Side-chain replacements in a nanobody directed at a PilZ domain-containing protein

A histidine on a strand near the amino terminus was the most distinctive residue of the site on the target, a bacterial PilZ domain-containing protein. Its imidazole ring can both form hydrogen bonds and present a flat face for packing. The site also took in other strands, loops and helices near the carboxyl terminus. All structures and binding outcomes described here were computed, and none was measured.

Target sequence: MAETMDPHSIVVVSLHSPKERLWGELLDVSSAGVTLRGIDLGSFDHFVSEVLHPEGDRIGLPTLFFPMLRIERIALDEARGSVPSLAETFEKKVGRSLVDYLAQFA

Starting nanobody sequence: QLQLVESGGGLVQAGGSLRLSCTASGSVSVMGWFRQGPGKEREFVASIYWDTGTTYYADSVKGRFTISRDNAKNTLYLQMNSLKSEDTAVYYCAAIARGSTLGRYAHWGKGTRVTVSS

Residues were numbered sequentially along each chain, without an antibody scheme. In the starting design, binder Val30, Ser47, Tyr49 and Tyr56 surrounded that histidine, target His8, while the binder's third hypervariable loop (CDR3) reached target Glu88, Glu91 and Asp100. Each variant was made from the current lead, initially this design, and compared with it.

The first variant changed serine 29 to glycine, tyrosine 49 to glutamine, leucine 102 to tyrosine and arginine 104 to tyrosine, and came out far behind in the prediction. Binder Tyr49 had hydrogen-bonded to target His8, Glu25 and Arg37, and binder Arg104 had formed salt bridges with target Glu3 and Glu78. The variant could not be placed reliably on the target, and no single replacement could be blamed.

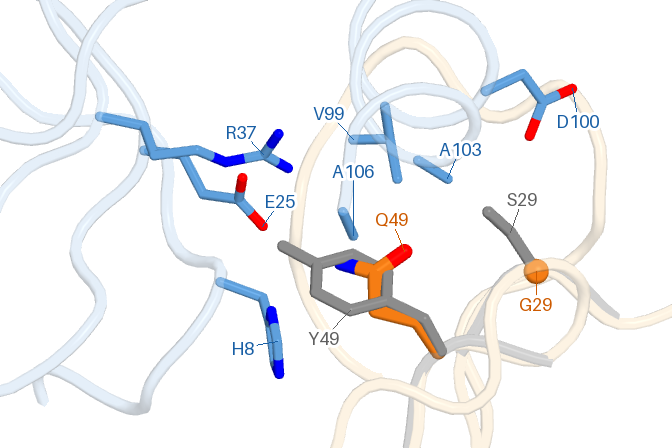
Tyrosine 49 to glutamine and serine 29 to glycine, laid onto the lead's pose near target His8, Glu25, Arg37 and Asp100, with old side chains gray, new ones orange and target residues blue. Each close-up shows one of several predicted models, with close polar atoms joined by dashes; the text counts only contacts that most of the models share.

Changing tyrosine 49 to phenylalanine, tyrosine 56 to proline, arginine 98 to glutamine and tyrosine 105 to tryptophan also put the design far behind in the prediction. Binder Phe49 still lay against target His8, Ala103 and Ala106 but, lacking a hydroxyl, lost all three hydrogen bonds. Proline gave up the packing on target His8 and Leu27. These losses probably outweighed the tryptophan's new contacts with target Asp6, Pro7 and His8.

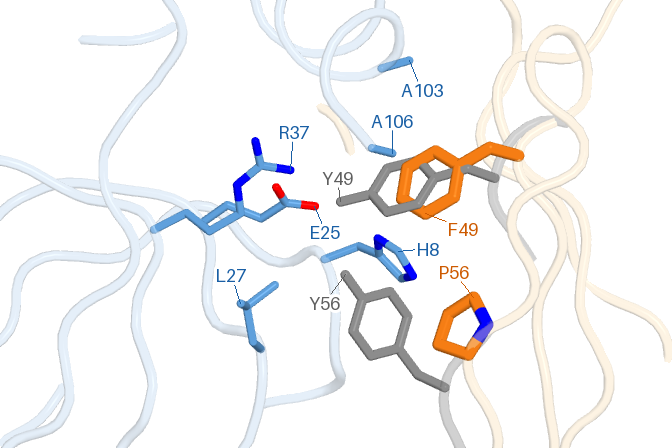
Tyrosine 49 to phenylalanine and tyrosine 56 to proline, with target His8, Glu25, Leu27 and Arg37.

A single CDR3 replacement, arginine 98 to tyrosine, came out behind. The ring rested on target Asp100, which arginine had only grazed, while binder Thr54 lost its packing against target Ala106. Removing a positive charge near the aspartate may have cost more than the ring supplied.

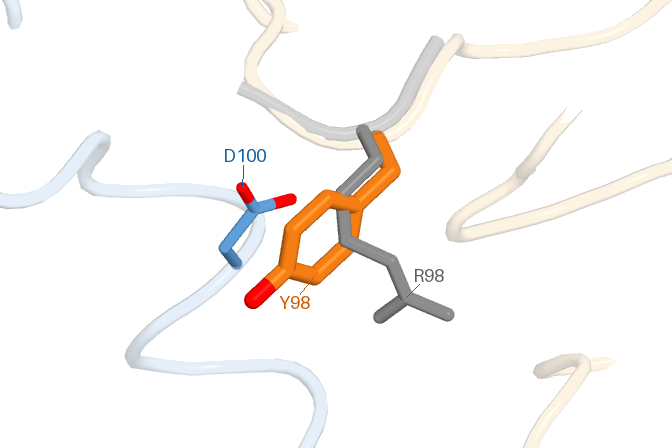
Arginine 98 to tyrosine, beside target Asp100.

The next variant combined serine 47 to isoleucine, tyrosine 49 to leucine, tyrosine 56 to threonine and glycine 103 to lysine, and fell far behind in the prediction. No dependable binding arrangement emerged. Three of the replaced residues had held target His8, and neither isoleucine nor leucine can supply the side-chain hydrogen bonds it had received, which offered a plausible explanation.

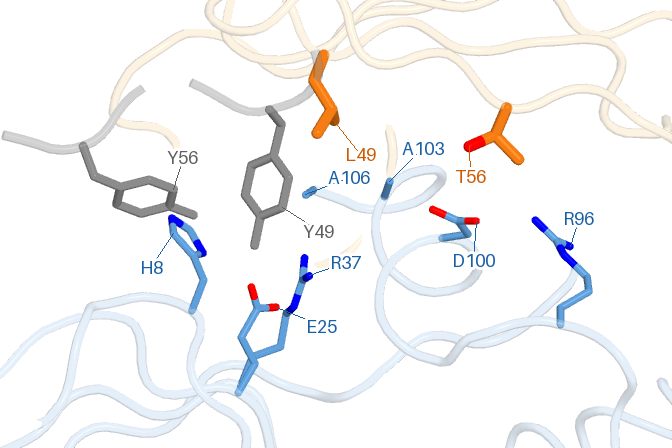
Tyrosine 49 to leucine and tyrosine 56 to threonine, with target His8, Glu25, Arg37 and Ala106.

Glycine 103 to serine came out ahead in the prediction. Where this CDR3 glycine had only skimmed the target, serine hydrogen-bonded to the backbone of target His8 and packed against target Ile10 and Val99. A small polar side chain apparently suited the space between strand and helix, and this variant became the current lead.

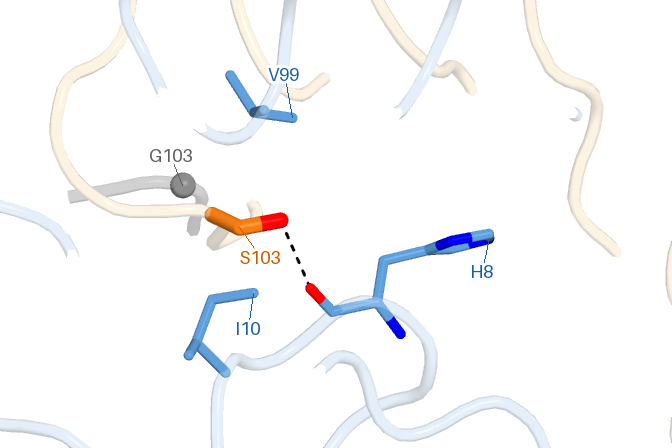
Glycine 103 to serine, among target His8, Ile10 and Val99.

Next door, leucine 102 to asparagine came out level and was not kept. Both side chains made only glancing contact around target Ser85, which suggested that the position contributed little. Binder Arg98 gained packing on target Asp100 without evident benefit.

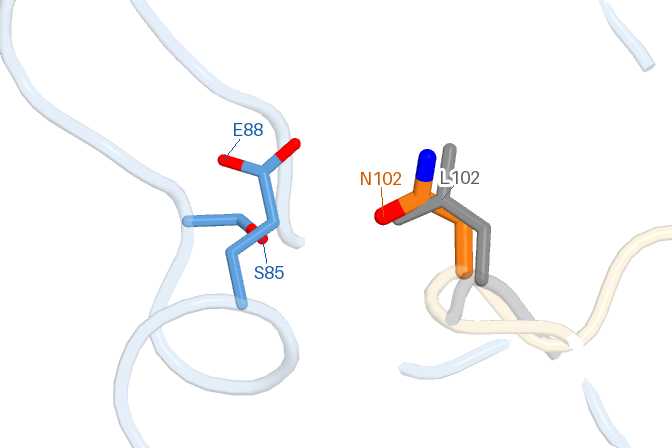
Leucine 102 to asparagine, near target Ser85 and Glu88.

The prediction placed threonine 101 to serine behind the current lead. Serine preserved the hydrogen bond to target Glu91 but lost the packing against target Glu88 and Glu91. Threonine's extra methyl group probably mattered because even glutamates offer nonpolar carbon atoms to rest against.

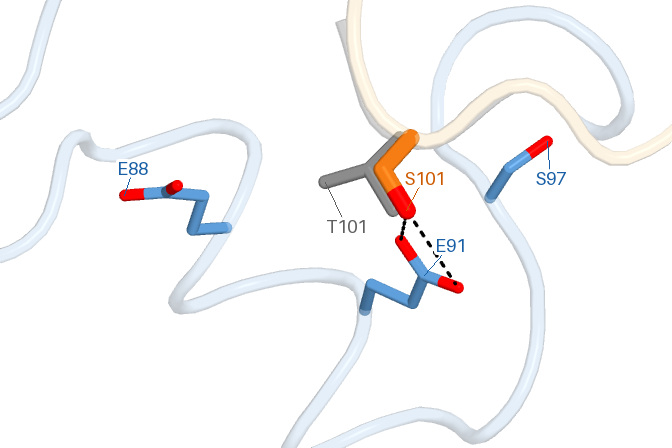
Threonine 101 to serine, with target Glu88, Glu91 and Ser97.

Together, serine 29 to asparagine, arginine 98 to serine, glycine 99 to glutamine and arginine 104 to lysine came out behind. Asparagine gained a hydrogen bond to target Asp100, and glutamine kept glycine's backbone bond to the same residue. Lysine retained the salt bridge with target Glu3 but not the packing, and binder Tyr49 lost its hydrogen bond to target His8. Either loss could have contributed.

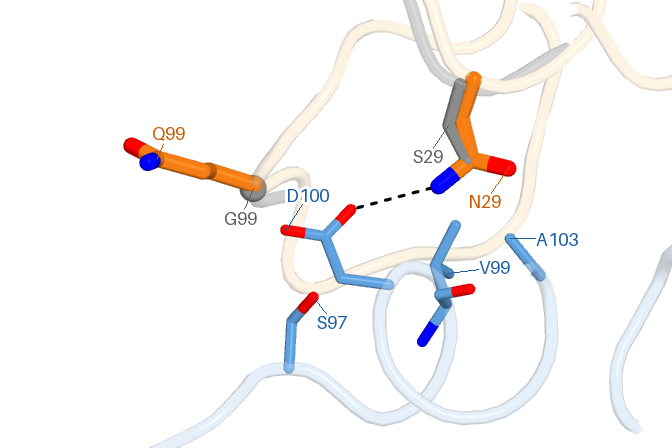
Serine 29 to asparagine and glycine 99 to glutamine, near target Ser97, Val99 and Asp100.

Tyrosine 105 to phenylalanine, late in CDR3, moved ahead in the prediction and joined Ser103 in the current lead. Tyrosine had packed on target Asp6 and His8, whereas phenylalanine packed on the histidine alone. The contacts did not explain the gain, although removing the hydroxyl may have avoided the cost of burying an unpaired polar group.

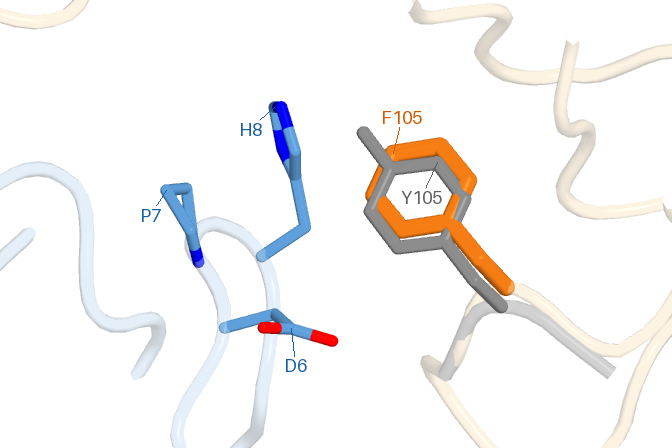
Tyrosine 105 to phenylalanine, with target Asp6, Pro7 and His8.

With tyrosine 49 to tryptophan, the design came out far behind. The tyrosine had joined hydrogen bonds to target His8, Glu25 and Arg37 with packing on target Ala103 and Ala106, whereas tryptophan yielded no trustworthy pose. The larger indole, which has no hydroxyl, presumably matched neither the space nor its polar partners.

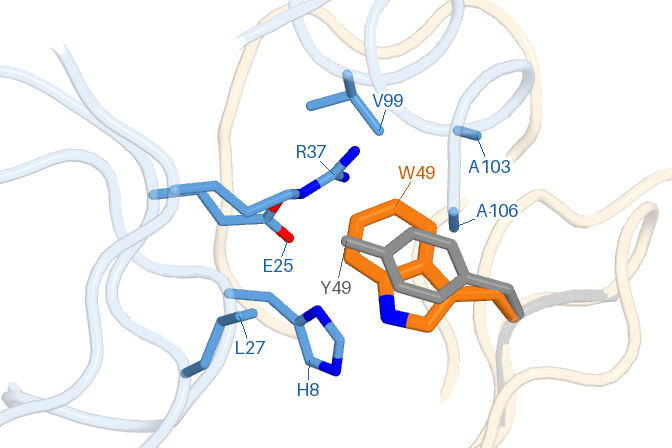
Tyrosine 49 to tryptophan, laid onto the lead's pose among target His8, Glu25, Arg37, Ala103 and Ala106.

A variant carrying serine 29 to alanine, threonine 54 to asparagine, arginine 98 to proline and serine 103 to glycine finished behind in the prediction. Asparagine maintained threonine's contacts with target Ala106, while glycine exchanged serine's hold on target His8 and Ile10 for a backbone hydrogen bond to target Ser9. Binder Tyr49 and Ser100 lost hydrogen bonds to target His8 and Ser97, respectively, so the cost may have been spread across the interface.

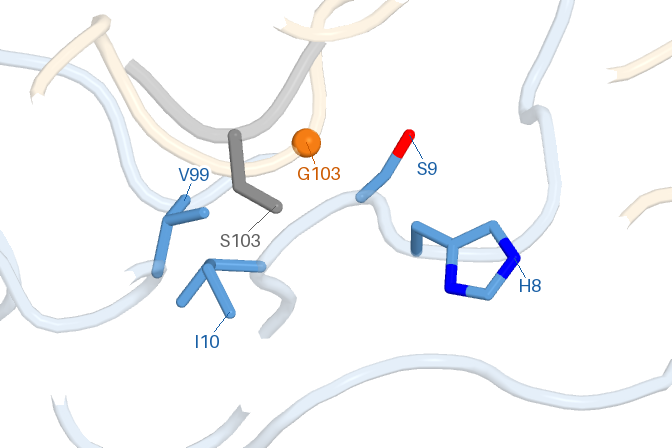
Serine 103 to glycine, with target His8, Ser9, Ile10 and Val99.

Serine 47 to phenylalanine left the design far behind in the prediction. Serine had hydrogen-bonded to target His8, and the new variant could not be positioned with confidence. A bulky ring cannot make that bond and probably crowded the histidine.

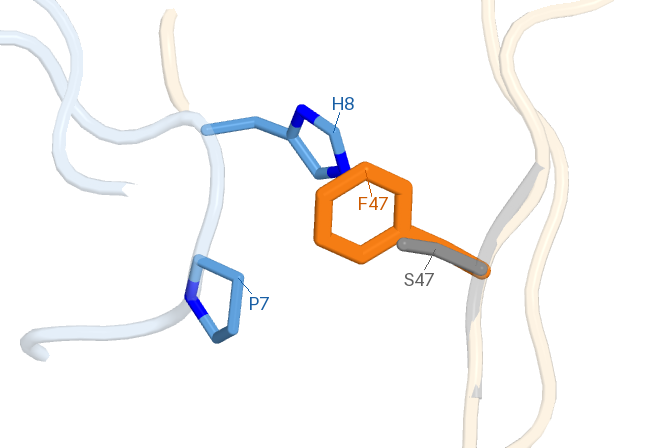
Serine 47 to phenylalanine, laid onto the lead's pose beside target Pro7 and His8.

Phenylalanine 105 to tryptophan came out about even, so phenylalanine stayed. Tryptophan kept the packing on target His8, adding contact with target Asp6 and a hydrogen bond to the backbone of target Pro7. The position seemed to have room for a larger ring without profiting from it.

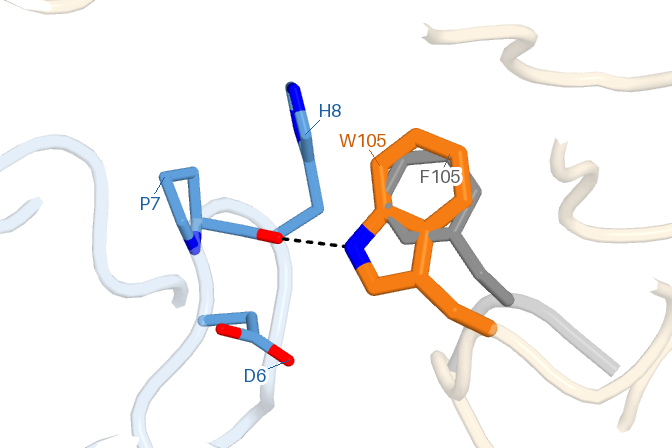
Phenylalanine 105 to tryptophan, with target Asp6, Pro7 and His8.

In the second hypervariable loop, threonine 52 to isoleucine was level in the prediction and was not carried forward. Isoleucine extended the packing from target Ala106 to target Ala103 and Gln104. Losses elsewhere, including the hydrogen bond from binder Tyr49 to target His8, may have offset the added nonpolar contact.

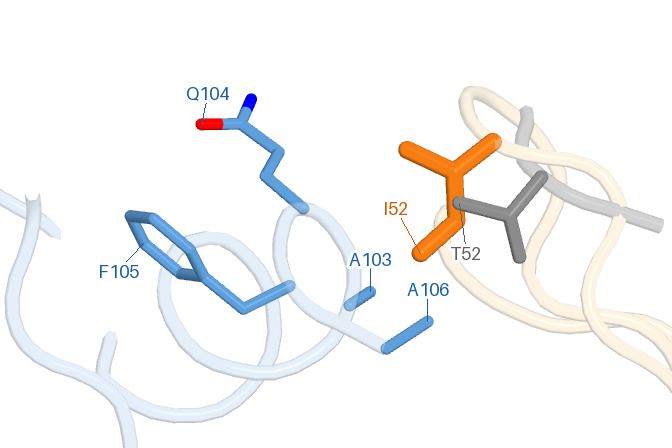
Threonine 52 to isoleucine, near target Ala103, Gln104 and Ala106.

The combination of serine 29 to asparagine, threonine 54 to methionine, tyrosine 56 to methionine and threonine 101 to glycine came out far behind. Both methionines preserved packing, and asparagine gained a hydrogen bond to target Asp100. However, the bond from binder position 54 to the backbone of target Ala106 disappeared, and glycine surrendered the grip on target Glu88 and Glu91. Losing both threonines was a likely cause.

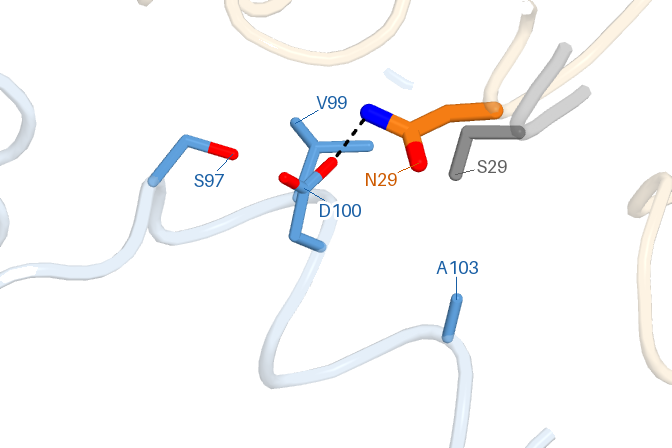
Serine 29 to asparagine, with target Ser97, Val99, Asp100 and Ala103.

Phenylalanine 105 to glycine dropped far behind in the prediction. The ring had lain against target His8, whereas glycine made no lasting contact, and the nanobody adopted a different pose. An aromatic side chain here therefore appeared to help set the binder's orientation.

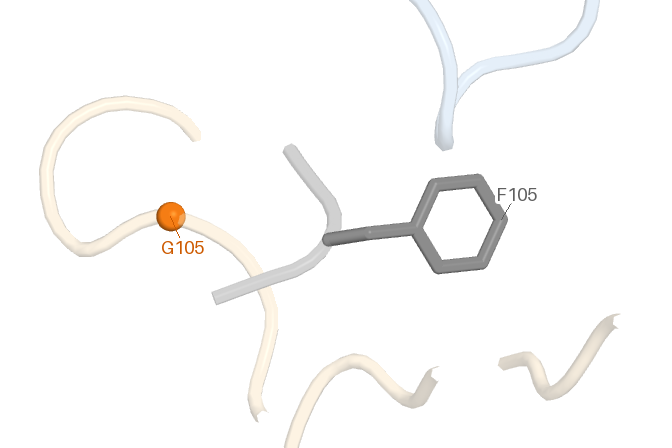
Phenylalanine 105 to glycine, with the earlier binder laid onto the variant's pose.

Changing serine 29 to alanine, tyrosine 56 to isoleucine, leucine 102 to asparagine and serine 103 to glycine brought the design ahead in the prediction and made it the current lead. All four new residues touched the target only lightly, giving up tyrosine's packing on target His8 and Leu27 and the hydrogen bond from binder Ser103. Elsewhere, binder Tyr49 and Arg98 gained packing on target Glu25 and Asp100, respectively, and binder Thr101 traded packing on target Glu91 for target Ala87. The interface may have settled differently, but the contacts did not clearly explain the gain or single out a replacement.

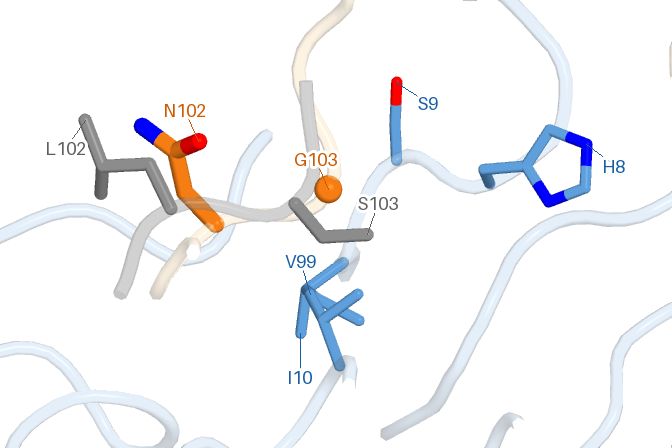
Serine 103 to glycine and leucine 102 to asparagine, near target His8, Ser9, Ile10 and Val99.

This variant was the best overall, far ahead of the start in the prediction and with a confidently modelled interface. It differed from the start by serine 29 to alanine, tyrosine 56 to isoleucine, leucine 102 to asparagine and tyrosine 105 to phenylalanine, position 103 having returned to glycine.

Final nanobody sequence: QLQLVESGGGLVQAGGSLRLSCTASGSVAVMGWFRQGPGKEREFVASIYWDTGTTIYADSVKGRFTISRDNAKNTLYLQMNSLKSEDTAVYYCAAIARGSTNGRFAHWGKGTRVTVSS

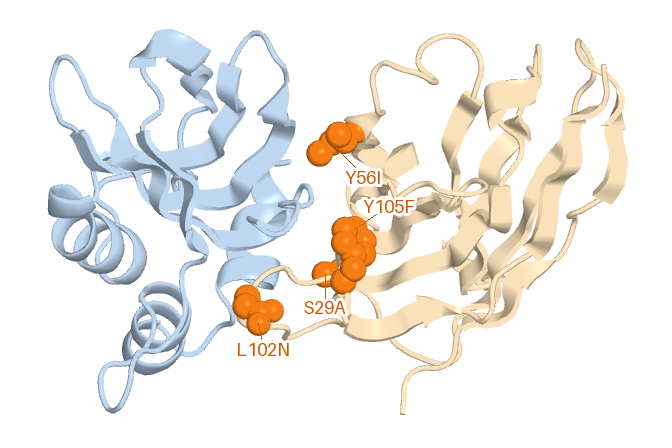
The whole final complex, with the target pale blue, the binder pale orange and side chains that differ from the start as orange spheres.

Taken together, the predictions favored a binder that enclosed target His8 with both hydrogen bonds and packing. On the binder, this meant a small polar serine at 47, a tyrosine at 49 whose hydroxyl could also reach target Glu25, and phenylalanine or tryptophan at 105, supported by nonpolar Val30 and Ile96. Farther out, they favored threonine at 101 against the helix bearing target Glu88 and Glu91, arginine over tyrosine at 98 beside target Asp100, and probably a hydrogen-bond donor at 54 for the backbone of target Ala106. Binder positions 52 and 102 tolerated both polar and nonpolar residues, position 56 did not require a ring, and position 103 suited small residues, with serine helpful alone but dispensable in combination. The changes to avoid were bulk at 47, any of the tested departures from tyrosine at 49, trimming the threonine at 101 and removing the ring at 105.